# Nanobody substitutions against the immunity protein CdiI

The target is the ribonuclease toxin immunity protein CdiI from Roseateles chitosanitabidus.

Target sequence: MQIFPNVDSRVDEDWIVKEFFNYISEEDFVGCLSSIVNRDGCVLDEEYCLFPDLSPDGDFVGVKVGTFGNERIYSEAEFLVFLRAACGRYSEKHPEATVVISGLLSSMPWDASPGGLRSSCEF

Starting nanobody, numbered sequentially along the chain: EVQLVESGGGLVQTGDSLRLSCAASGSNVGDNSVAWFRQAPGKQRELVARVTRQGGLIYADFAKVRFTISRDTAKQTVYLQMSSLRPEDTAVYYCAVSVRRVQYWGQGTQVTVSS

Backbone model:
């Protein structure tokens, strides 16, 4: 069962990142998650998640996700929304992985906290 | 050995519907990405639609409204439902299966749409 059901490029602007997480959930979710949280990226068959830190051409900002020659660059904040959703849904289907996943997420060296908005600034 | 056989092509009129079938053997269509491509005379082969291994649906812009890809894993068959056909849809339509990074192709089925 897919962790993001009903992926369809005709109606879902986020279909690329959802397809990526659906794929790794059936292949090697925890291994790929480990590489992602360390910003090493993950490449499996036609699916990939790349960071500019280790890309030879490092000419983008954010997280590049691709499948079958289609790619989209997400901001880190957008990507983290999908990453956390994928982890939650995967843990529901694989409770035995919950502790490992929680550990990986808590150890992330990068965090796109919004910041600033709680400073009570007026418009 | 992976084998793909397309069928359902033919000569039709503008506005007609047509359903193409792709019978697969030697590979499980439920475990692999399956796609329809087309090639018109003098043009490059182009994607029409794909069902990814995980069931995601990918459509070319020209196909998003008028075409629907589906698969039947029990019959090991992939379908392309085409509606509101136009003369510019005239092409040889190919079924393809991607097993990891290797693509296998059928022989193609001709679709000809007359004015």
């Amino acid at each position: 069962m897919q962790i993001f059901p009903n992926v369809d490029s005709r109606v879902d602007e986020d279909w690329i990142v959802k397809e990526f997480f659906n794929y790794i959930s059936e292949e090697d979710f925890v291994g790929c998650l480990s590489s992602i949280v360390n910003r090493d990226g993950c490449v499996l068959d036609e699916e990939y998640c790349l960071f500019p830190d280790l890309s030879p051409d490092g000419d983008f900002v954010g997280v590049k996700v691709g499948t079958f020659g289609n790619e989209r660059i997400y901001s880190e904040a957008e990507f983290l929304v999908f990453l956390r959703a994928a982890c939650g849904r995967y843990s529901e289907k694989h409770p035995e992985a919950t502790v490992v996943i929680s550990g990986l997420l808590s150890s992330m060296p990068w965090d796109a906290s919004p910041g600033g908005l709680r400073s009570s600034c007026e418009f | 050995e992976v084998q793909l056989v397309e069928s359902g092509g033919g000569l039709v009129q503008t506005g007609d519907s047509l359903r193409l079938s792709c019978a697969a053997s030697g590979s499980n269509v439920g475990d692999n990405s399956v796609a329809w491509f087309r090639q018109a005379p003098g043009k490059q082969r182009e994607l029409v639609a794909r069902v990814t291994r995980q069931g995601g649906l990918i459509y070319a812009d020209f196909a998003k409204v008028r075409f629907t890809i589906s698969r039947d894993t029990a019959k090991q068959t992939v379908y392309l439902q085409m509606s509101s056909l136009r003369p510019e849809d005239t092409a040889v339509y190919y079924c393809a299966v991607s097993v990891r990074r290797v693509q296998y192709w059928g022989q193609g089925t001709q679709v000809t749409v007359s004015s």

All structures here are computed, and every verdict on binding comes from a prediction of interface quality rather than a measurement.

## Step 1: arginine 50 to glycine

Changing the binder's arginine 50 to glycine is predicted to impair binding severely. Arg50, in CDR2, rests against the target's Phe68, and without it the nanobody cannot be placed reliably. Glycine probably leaves that ring uncovered. The starting design remains the baseline.

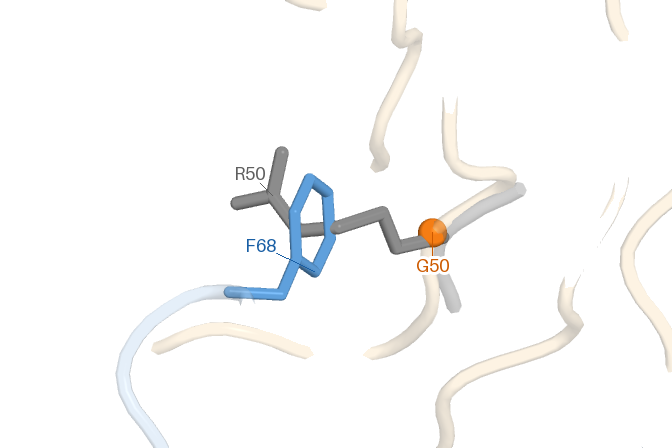
Arginine 50 to glycine near target Phe68, with the old side chain gray, the new one orange and target residues blue. These views use one predicted model apiece and draw its polar contacts as dashes; the text goes by what most predictions agree on, which may be fewer bonds.

## Step 2: tyrosine 59 to phenylalanine

Substituting tyrosine 59 to phenylalanine in CDR2 is predicted to be beneficial. Both residues lie against target Arg10 and hydrogen-bond to Ser9 through their backbone, so the hydroxyl appears dispensable. The binder's Ile58 also gains a contact with target Phe68, which may contribute. Phe59 enters the baseline.

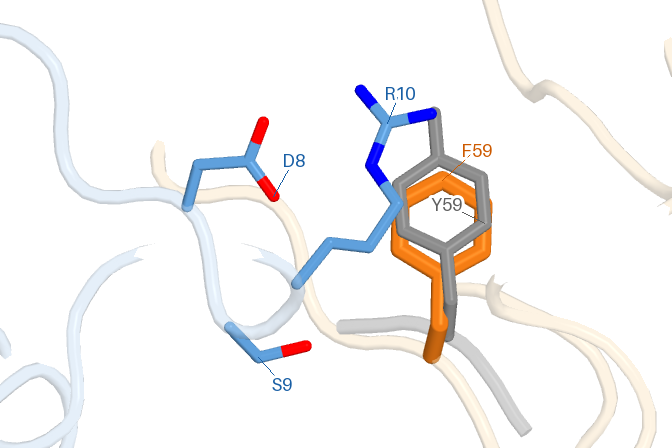
Tyrosine 59 to phenylalanine, with target Asp8, Ser9 and Arg10.

## Step 3: serine 33 to glycine and isoleucine 58 to valine

With serine 33 to glycine and isoleucine 58 to valine, the modelled interface deteriorates sharply. In the baseline, Ser33 of CDR1 touches target Phe68, while Ile58 reaches both Trp15 and Phe68. Trimming both may remove too much support around Phe68, but the variant has no dependable pose to confirm this. Neither substitution is kept.

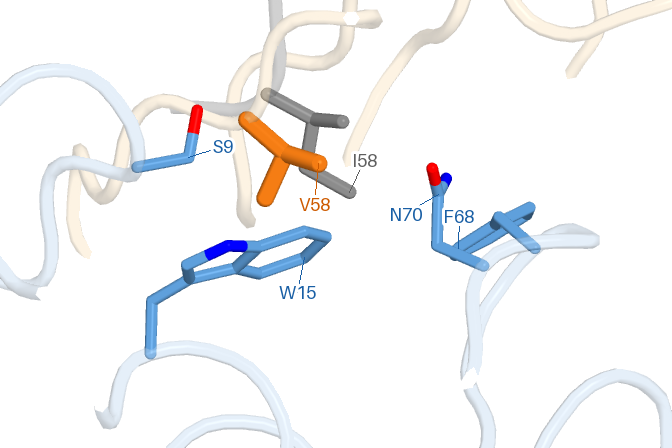
Isoleucine 58 to valine, with target Ser9, Trp15, Phe68 and Asn70.

## Step 4: threonine 52 to valine and glycine 55 to lysine

Two CDR2 substitutions, threonine 52 to valine and glycine 55 to lysine, are expected to hurt considerably. Thr52 hydrogen-bonds to target Glu19 and touches Phe68; valine has a similar shape but no hydroxyl. Gly55 only grazes target Val7, and lysine may crowd the loop. Either could explain why no credible complex emerges, and the baseline stands.

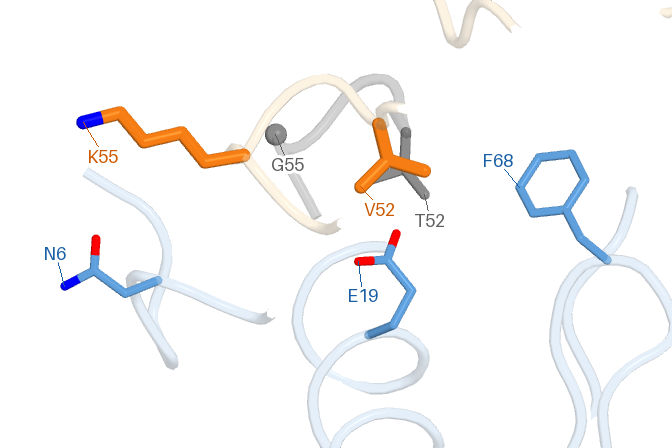
Threonine 52 to valine and glycine 55 to lysine, overlaid on the earlier pose, with target Asn6, Glu19 and Phe68.

## Step 5: phenylalanine 59 to aspartate

Phenylalanine 59 to aspartate is predicted to be strongly deleterious, leaving the binder's position uncertain. A carboxylate might seem a natural partner for target Arg10, but the ring's broad contact appears to be worth more. Target Asp8 is also nearby and could repel it. Phe59 stays.

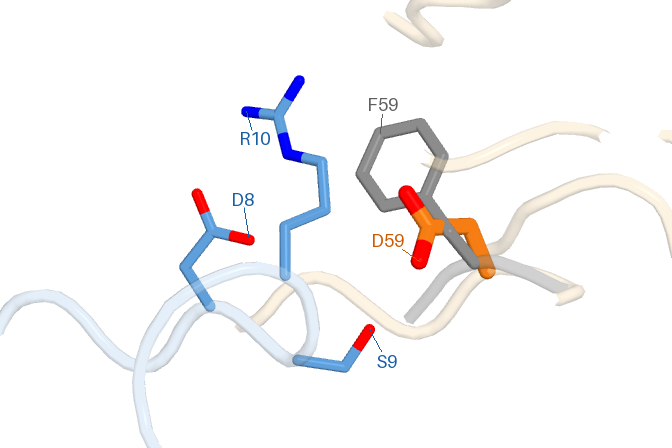
Phenylalanine 59 to aspartate, overlaid on the earlier pose, with target Asp8, Ser9 and Arg10.

## Step 6: isoleucine 58 to valine and serine 98 to threonine

Combining isoleucine 58 to valine with serine 98 to threonine is predicted to improve binding greatly. Val58 holds on to target Trp15 but gives up Phe68. In CDR3, Thr98 now sits against Phe68, which serine only brushed, plausibly thanks to its extra methyl group.

The gain comes despite losses: binder Thr52 leaves Phe68, Leu57 loses one hydrogen bond to target Ser9, and Arg101 loses one to the backbone of target Asp45. Neither substitution can be credited alone, though the tolerance of Val58 here points suspicion at Gly33 in step 3. Both join the baseline.

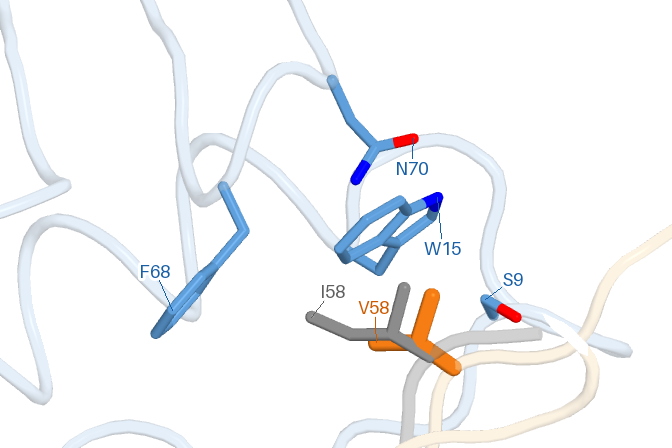
Isoleucine 58 to valine, with target Ser9, Trp15, Phe68 and Asn70.

## Step 7: phenylalanine 59 to tyrosine

Reverting phenylalanine 59 to tyrosine is expected to hurt substantially. The contacts with target Ser9 and Arg10 persist, while binder Arg53 loses touch with target Tyr23. This hardly explains so large a drop, but the direction agrees with step 2, and phenylalanine is retained.

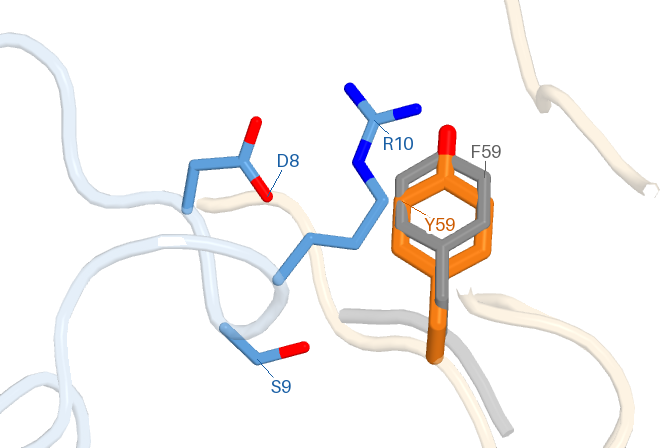
Phenylalanine 59 to tyrosine, with target Asp8, Ser9 and Arg10.

## Step 8: phenylalanine 59 to tyrosine and arginine 101 to lysine

When phenylalanine 59 to tyrosine accompanies arginine 101 to lysine, the modelled interface deteriorates badly and no trustworthy pose remains. Arg101, in CDR3, lies against target Asp45, and lysine keeps its charge without the flat guanidinium group. Since Tyr59 alone is already unfavorable, the lysine's effect is unclear. Both are discarded.

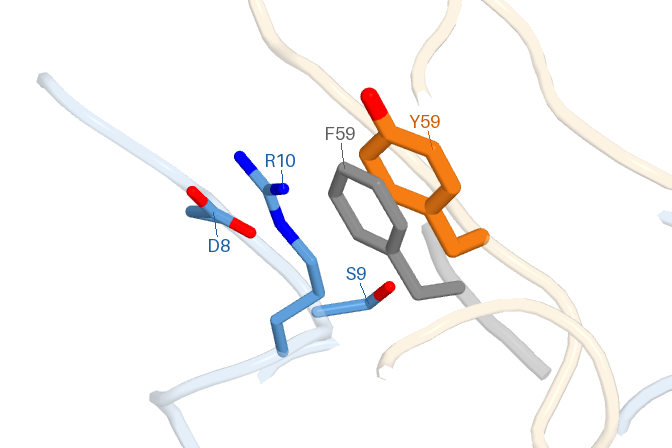
Phenylalanine 59 to tyrosine, with target Asp8, Ser9 and Arg10.

## Step 9: leucine 57 to tyrosine and phenylalanine 59 to tryptophan

Leucine 57 to tyrosine, together with phenylalanine 59 to tryptophan, is predicted to impair binding heavily. Leu57 touches target Asp8 and forms backbone-to-backbone hydrogen bonds with Val7 and Ser9, a pairing that Phe59 extends. Bulkier side chains may disturb this alignment, although the model is too uncertain to show how. The baseline is unchanged.

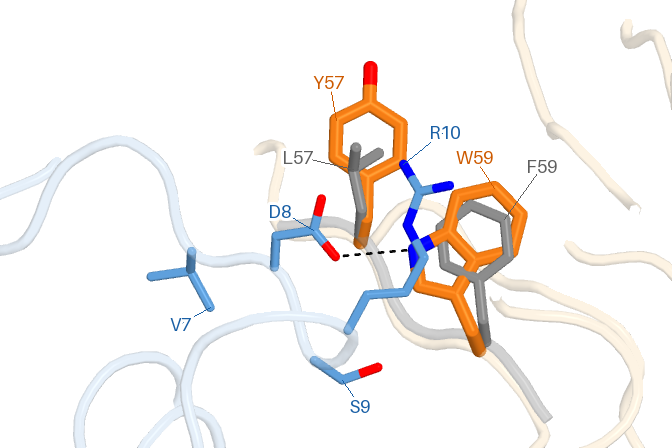
Leucine 57 to tyrosine and phenylalanine 59 to tryptophan, with target Val7, Asp8, Ser9 and Arg10.

## Step 10: threonine 98 to isoleucine

Threonine 98 to isoleucine is predicted to be highly deleterious. A greasier side chain might seem to suit target Phe68, yet the binder no longer docks convincingly. Isoleucine may be too large, or the hydroxyl shared by serine and threonine may matter. Thr98 remains.

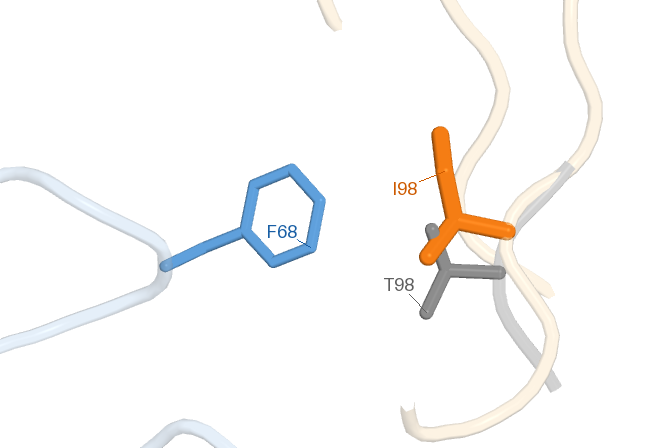
Threonine 98 to isoleucine, with target Phe68.

## Step 11: glycine 56 to asparagine and arginine 101 to tyrosine

The pairing of glycine 56 to asparagine and arginine 101 to tyrosine is expected to hurt markedly. Gly56, in CDR2, skims target Val7 and Glu19, where asparagine may not fit. Tyrosine removes a positive charge beside target Asp45. With no reliable structure, the two effects cannot be separated, and neither change is adopted.

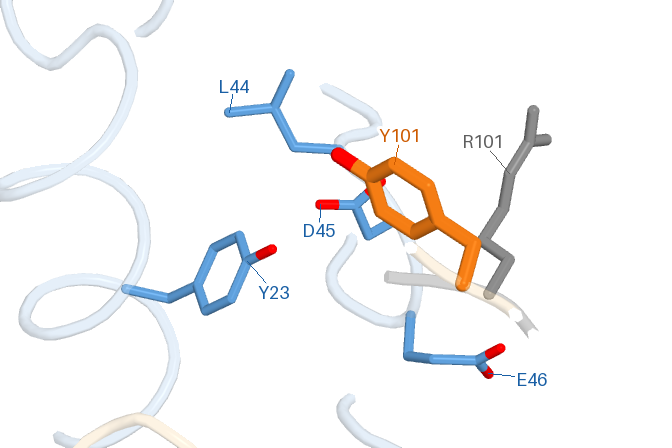
Arginine 101 to tyrosine, overlaid on the earlier pose, with target Tyr23, Leu44, Asp45 and Glu46.

## Step 12: glycine 55 to isoleucine and threonine 98 to valine

After glycine 55 to isoleucine and threonine 98 to valine, the modelled interface deteriorates drastically, and the pose becomes doubtful. Isoleucine adds branched bulk where glycine just reaches target Val7. Valine matches threonine's size beside target Phe68, which would implicate the hydroxyl, except that Ile55 could account for the whole loss. The baseline holds.

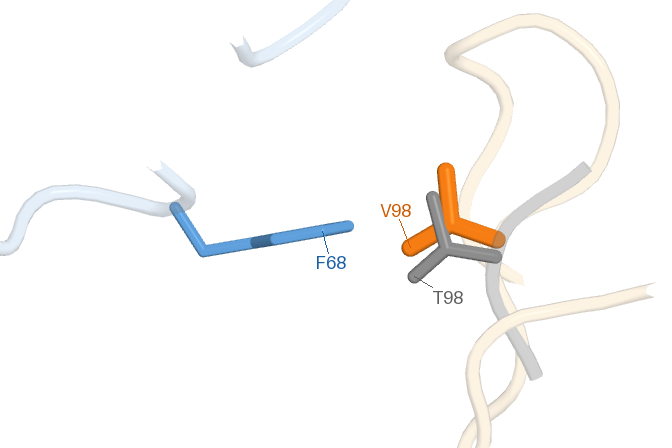
Threonine 98 to valine, overlaid on the earlier pose, with target Phe68.

## Step 13: arginine 50 to serine

Arginine 50 to serine is predicted to impair binding severely, again without a settled pose. Like glycine, serine is probably too short to cover target Phe68, whereas arginine offers length and a cationic group suited to aromatic rings. Arg50 is kept.

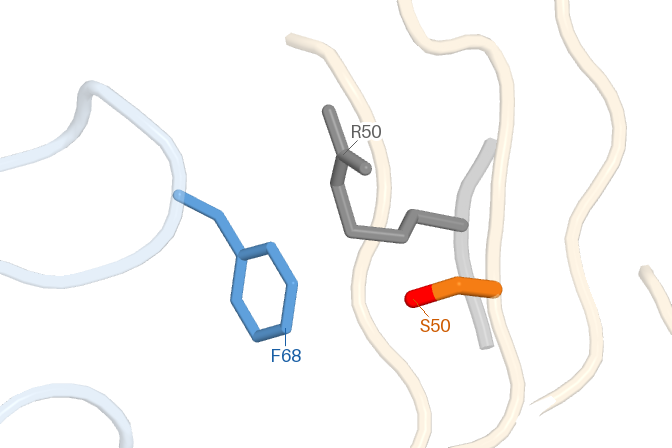
Arginine 50 to serine, with target Phe68.

## Step 14: glycine 56 to leucine and phenylalanine 59 to tyrosine

Making glycine 56 to leucine alongside phenylalanine 59 to tyrosine is predicted to be very deleterious, and the complex is poorly defined. Leucine may overfill the space by target Val7 and Glu19, but Tyr59, next to target Arg10, is enough to explain a large decline. Neither is carried forward.

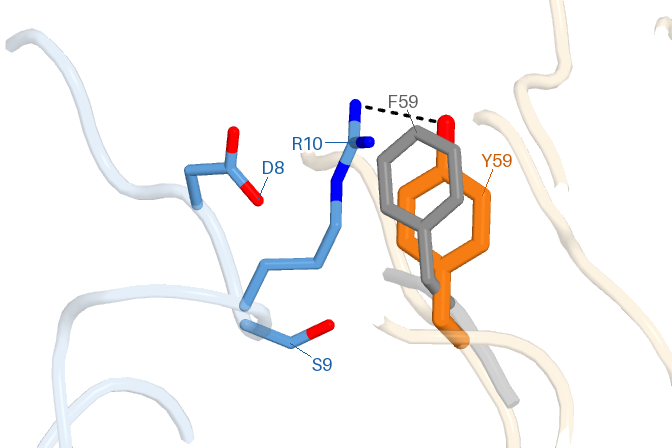
Phenylalanine 59 to tyrosine, with target Asp8, Ser9 and Arg10.

## Step 15: serine 33 to lysine

Serine 33 to lysine is expected to hurt greatly. Although the target has acidic residues nearby, the variant finds no convincing placement. Serine's close contact with target Phe68 may depend on a snug fit that lysine overshoots and glycine would leave unfilled. Ser33 stays in the baseline.

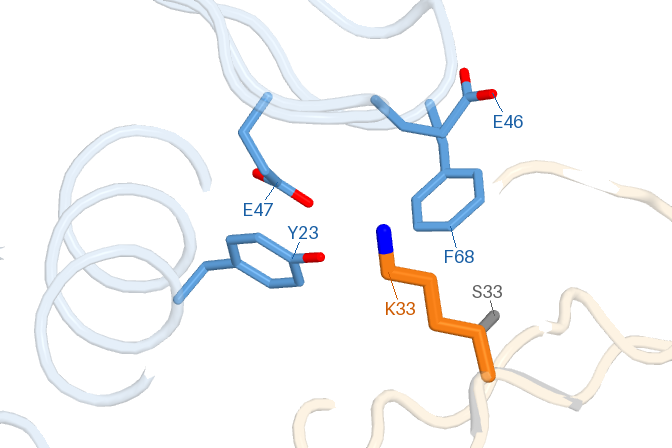
Serine 33 to lysine, overlaid on the earlier pose, with target Tyr23, Glu46, Glu47 and Phe68.

## Step 16: phenylalanine 59 to lysine

With phenylalanine 59 to lysine, the modelled interface deteriorates steeply and the binder's orientation is unresolved. Lysine removes the ring and brings a like charge toward target Arg10. Given the result with aspartate, losing the nonpolar ring is the likelier common cause. Phe59 is retained.

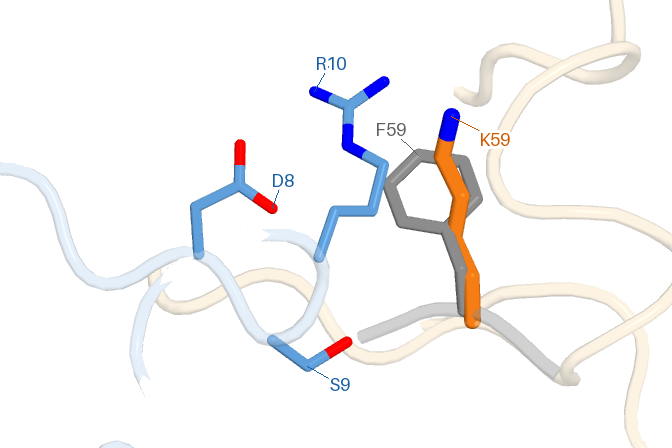
Phenylalanine 59 to lysine, overlaid on the earlier pose, with target Asp8, Ser9 and Arg10.

## Step 17: glutamine 54 to glutamate and glycine 56 to alanine

In CDR2, glutamine 54 to glutamate with glycine 56 to alanine is predicted to improve binding. Ala56 makes full contact with target Val7 and Glu19, which glycine only skimmed. Glu54 keeps glutamine's contacts with target Gln2, Asn22 and Tyr23, but loses its hydrogen bond to Glu26 and moves against the like-charged Glu19. Binder Arg53 also loses a hydrogen bond to target Tyr23.

Alanine filling a small gap is the more obvious explanation, but neither substitution is tested alone. Both enter the baseline.

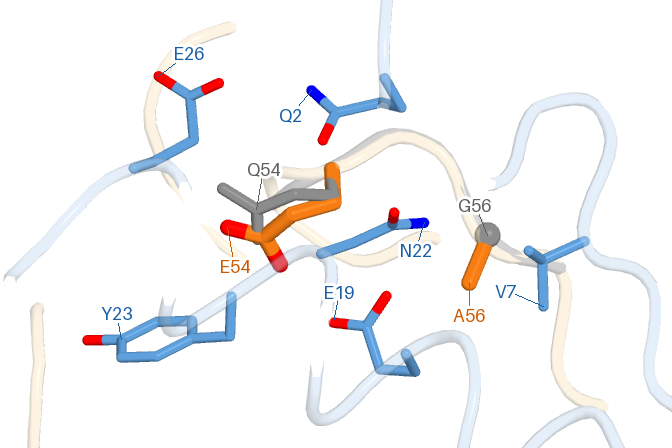
Glutamine 54 to glutamate and glycine 56 to alanine, with target Gln2, Val7, Glu19, Asn22, Tyr23 and Glu26.

## The resulting design

The step 17 variant is the best overall, carrying Glu54, Ala56, Val58, Phe59 and Thr98. Its interface is modelled with confidence, and it is predicted to bind far better than the starting nanobody.

Final sequence: EVQLVESGGGLVQTGDSLRLSCAASGSNVGDNSVAWFRQAPGKQRELVARVTREGALVFADFAKVRFTISRDTAKQTVYLQMSSLRPEDTAVYYCAVTVRRVQYWGQGTQVTVSS

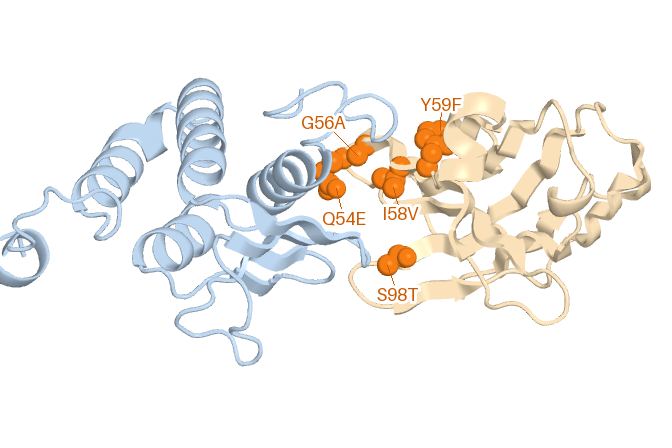
The final complex, with the target pale blue, the binder pale orange and side chains that differ from the start as orange spheres.

## What the predictions favor

Along the target loop from Val7 to Arg10, the predictions favor backbone pairing through binder positions 57 and 59, with phenylalanine at 59 against Arg10. They disfavor tyrosine or either charge there. Around target Phe68, they favor long Arg50 with small, hydroxyl-bearing Ser33 and Thr98. Shortening 50, or placing lysine at 33 or isoleucine at 98, is expected to hurt badly.

Against the target's helical residues, the preferred model has binder Val58 on Trp15, Thr52 hydrogen-bonded to Glu19, Ala56 beside Glu19, and Glu54 against Asn22 and Tyr23. Arginines meet the acidic surface: binder Arg53 and Arg100 form salt bridges with target Glu27, Arg100 also bridges to Asp45, and Arg101 rests against Asp45. Larger residues at 55 or 56 and replacements of Thr52 or Arg101 appear only in unfavorable pairs, so they warrant caution without being individually ruled out. Overall, the predictions favor adjustments of about one methyl or hydroxyl group over large changes in size.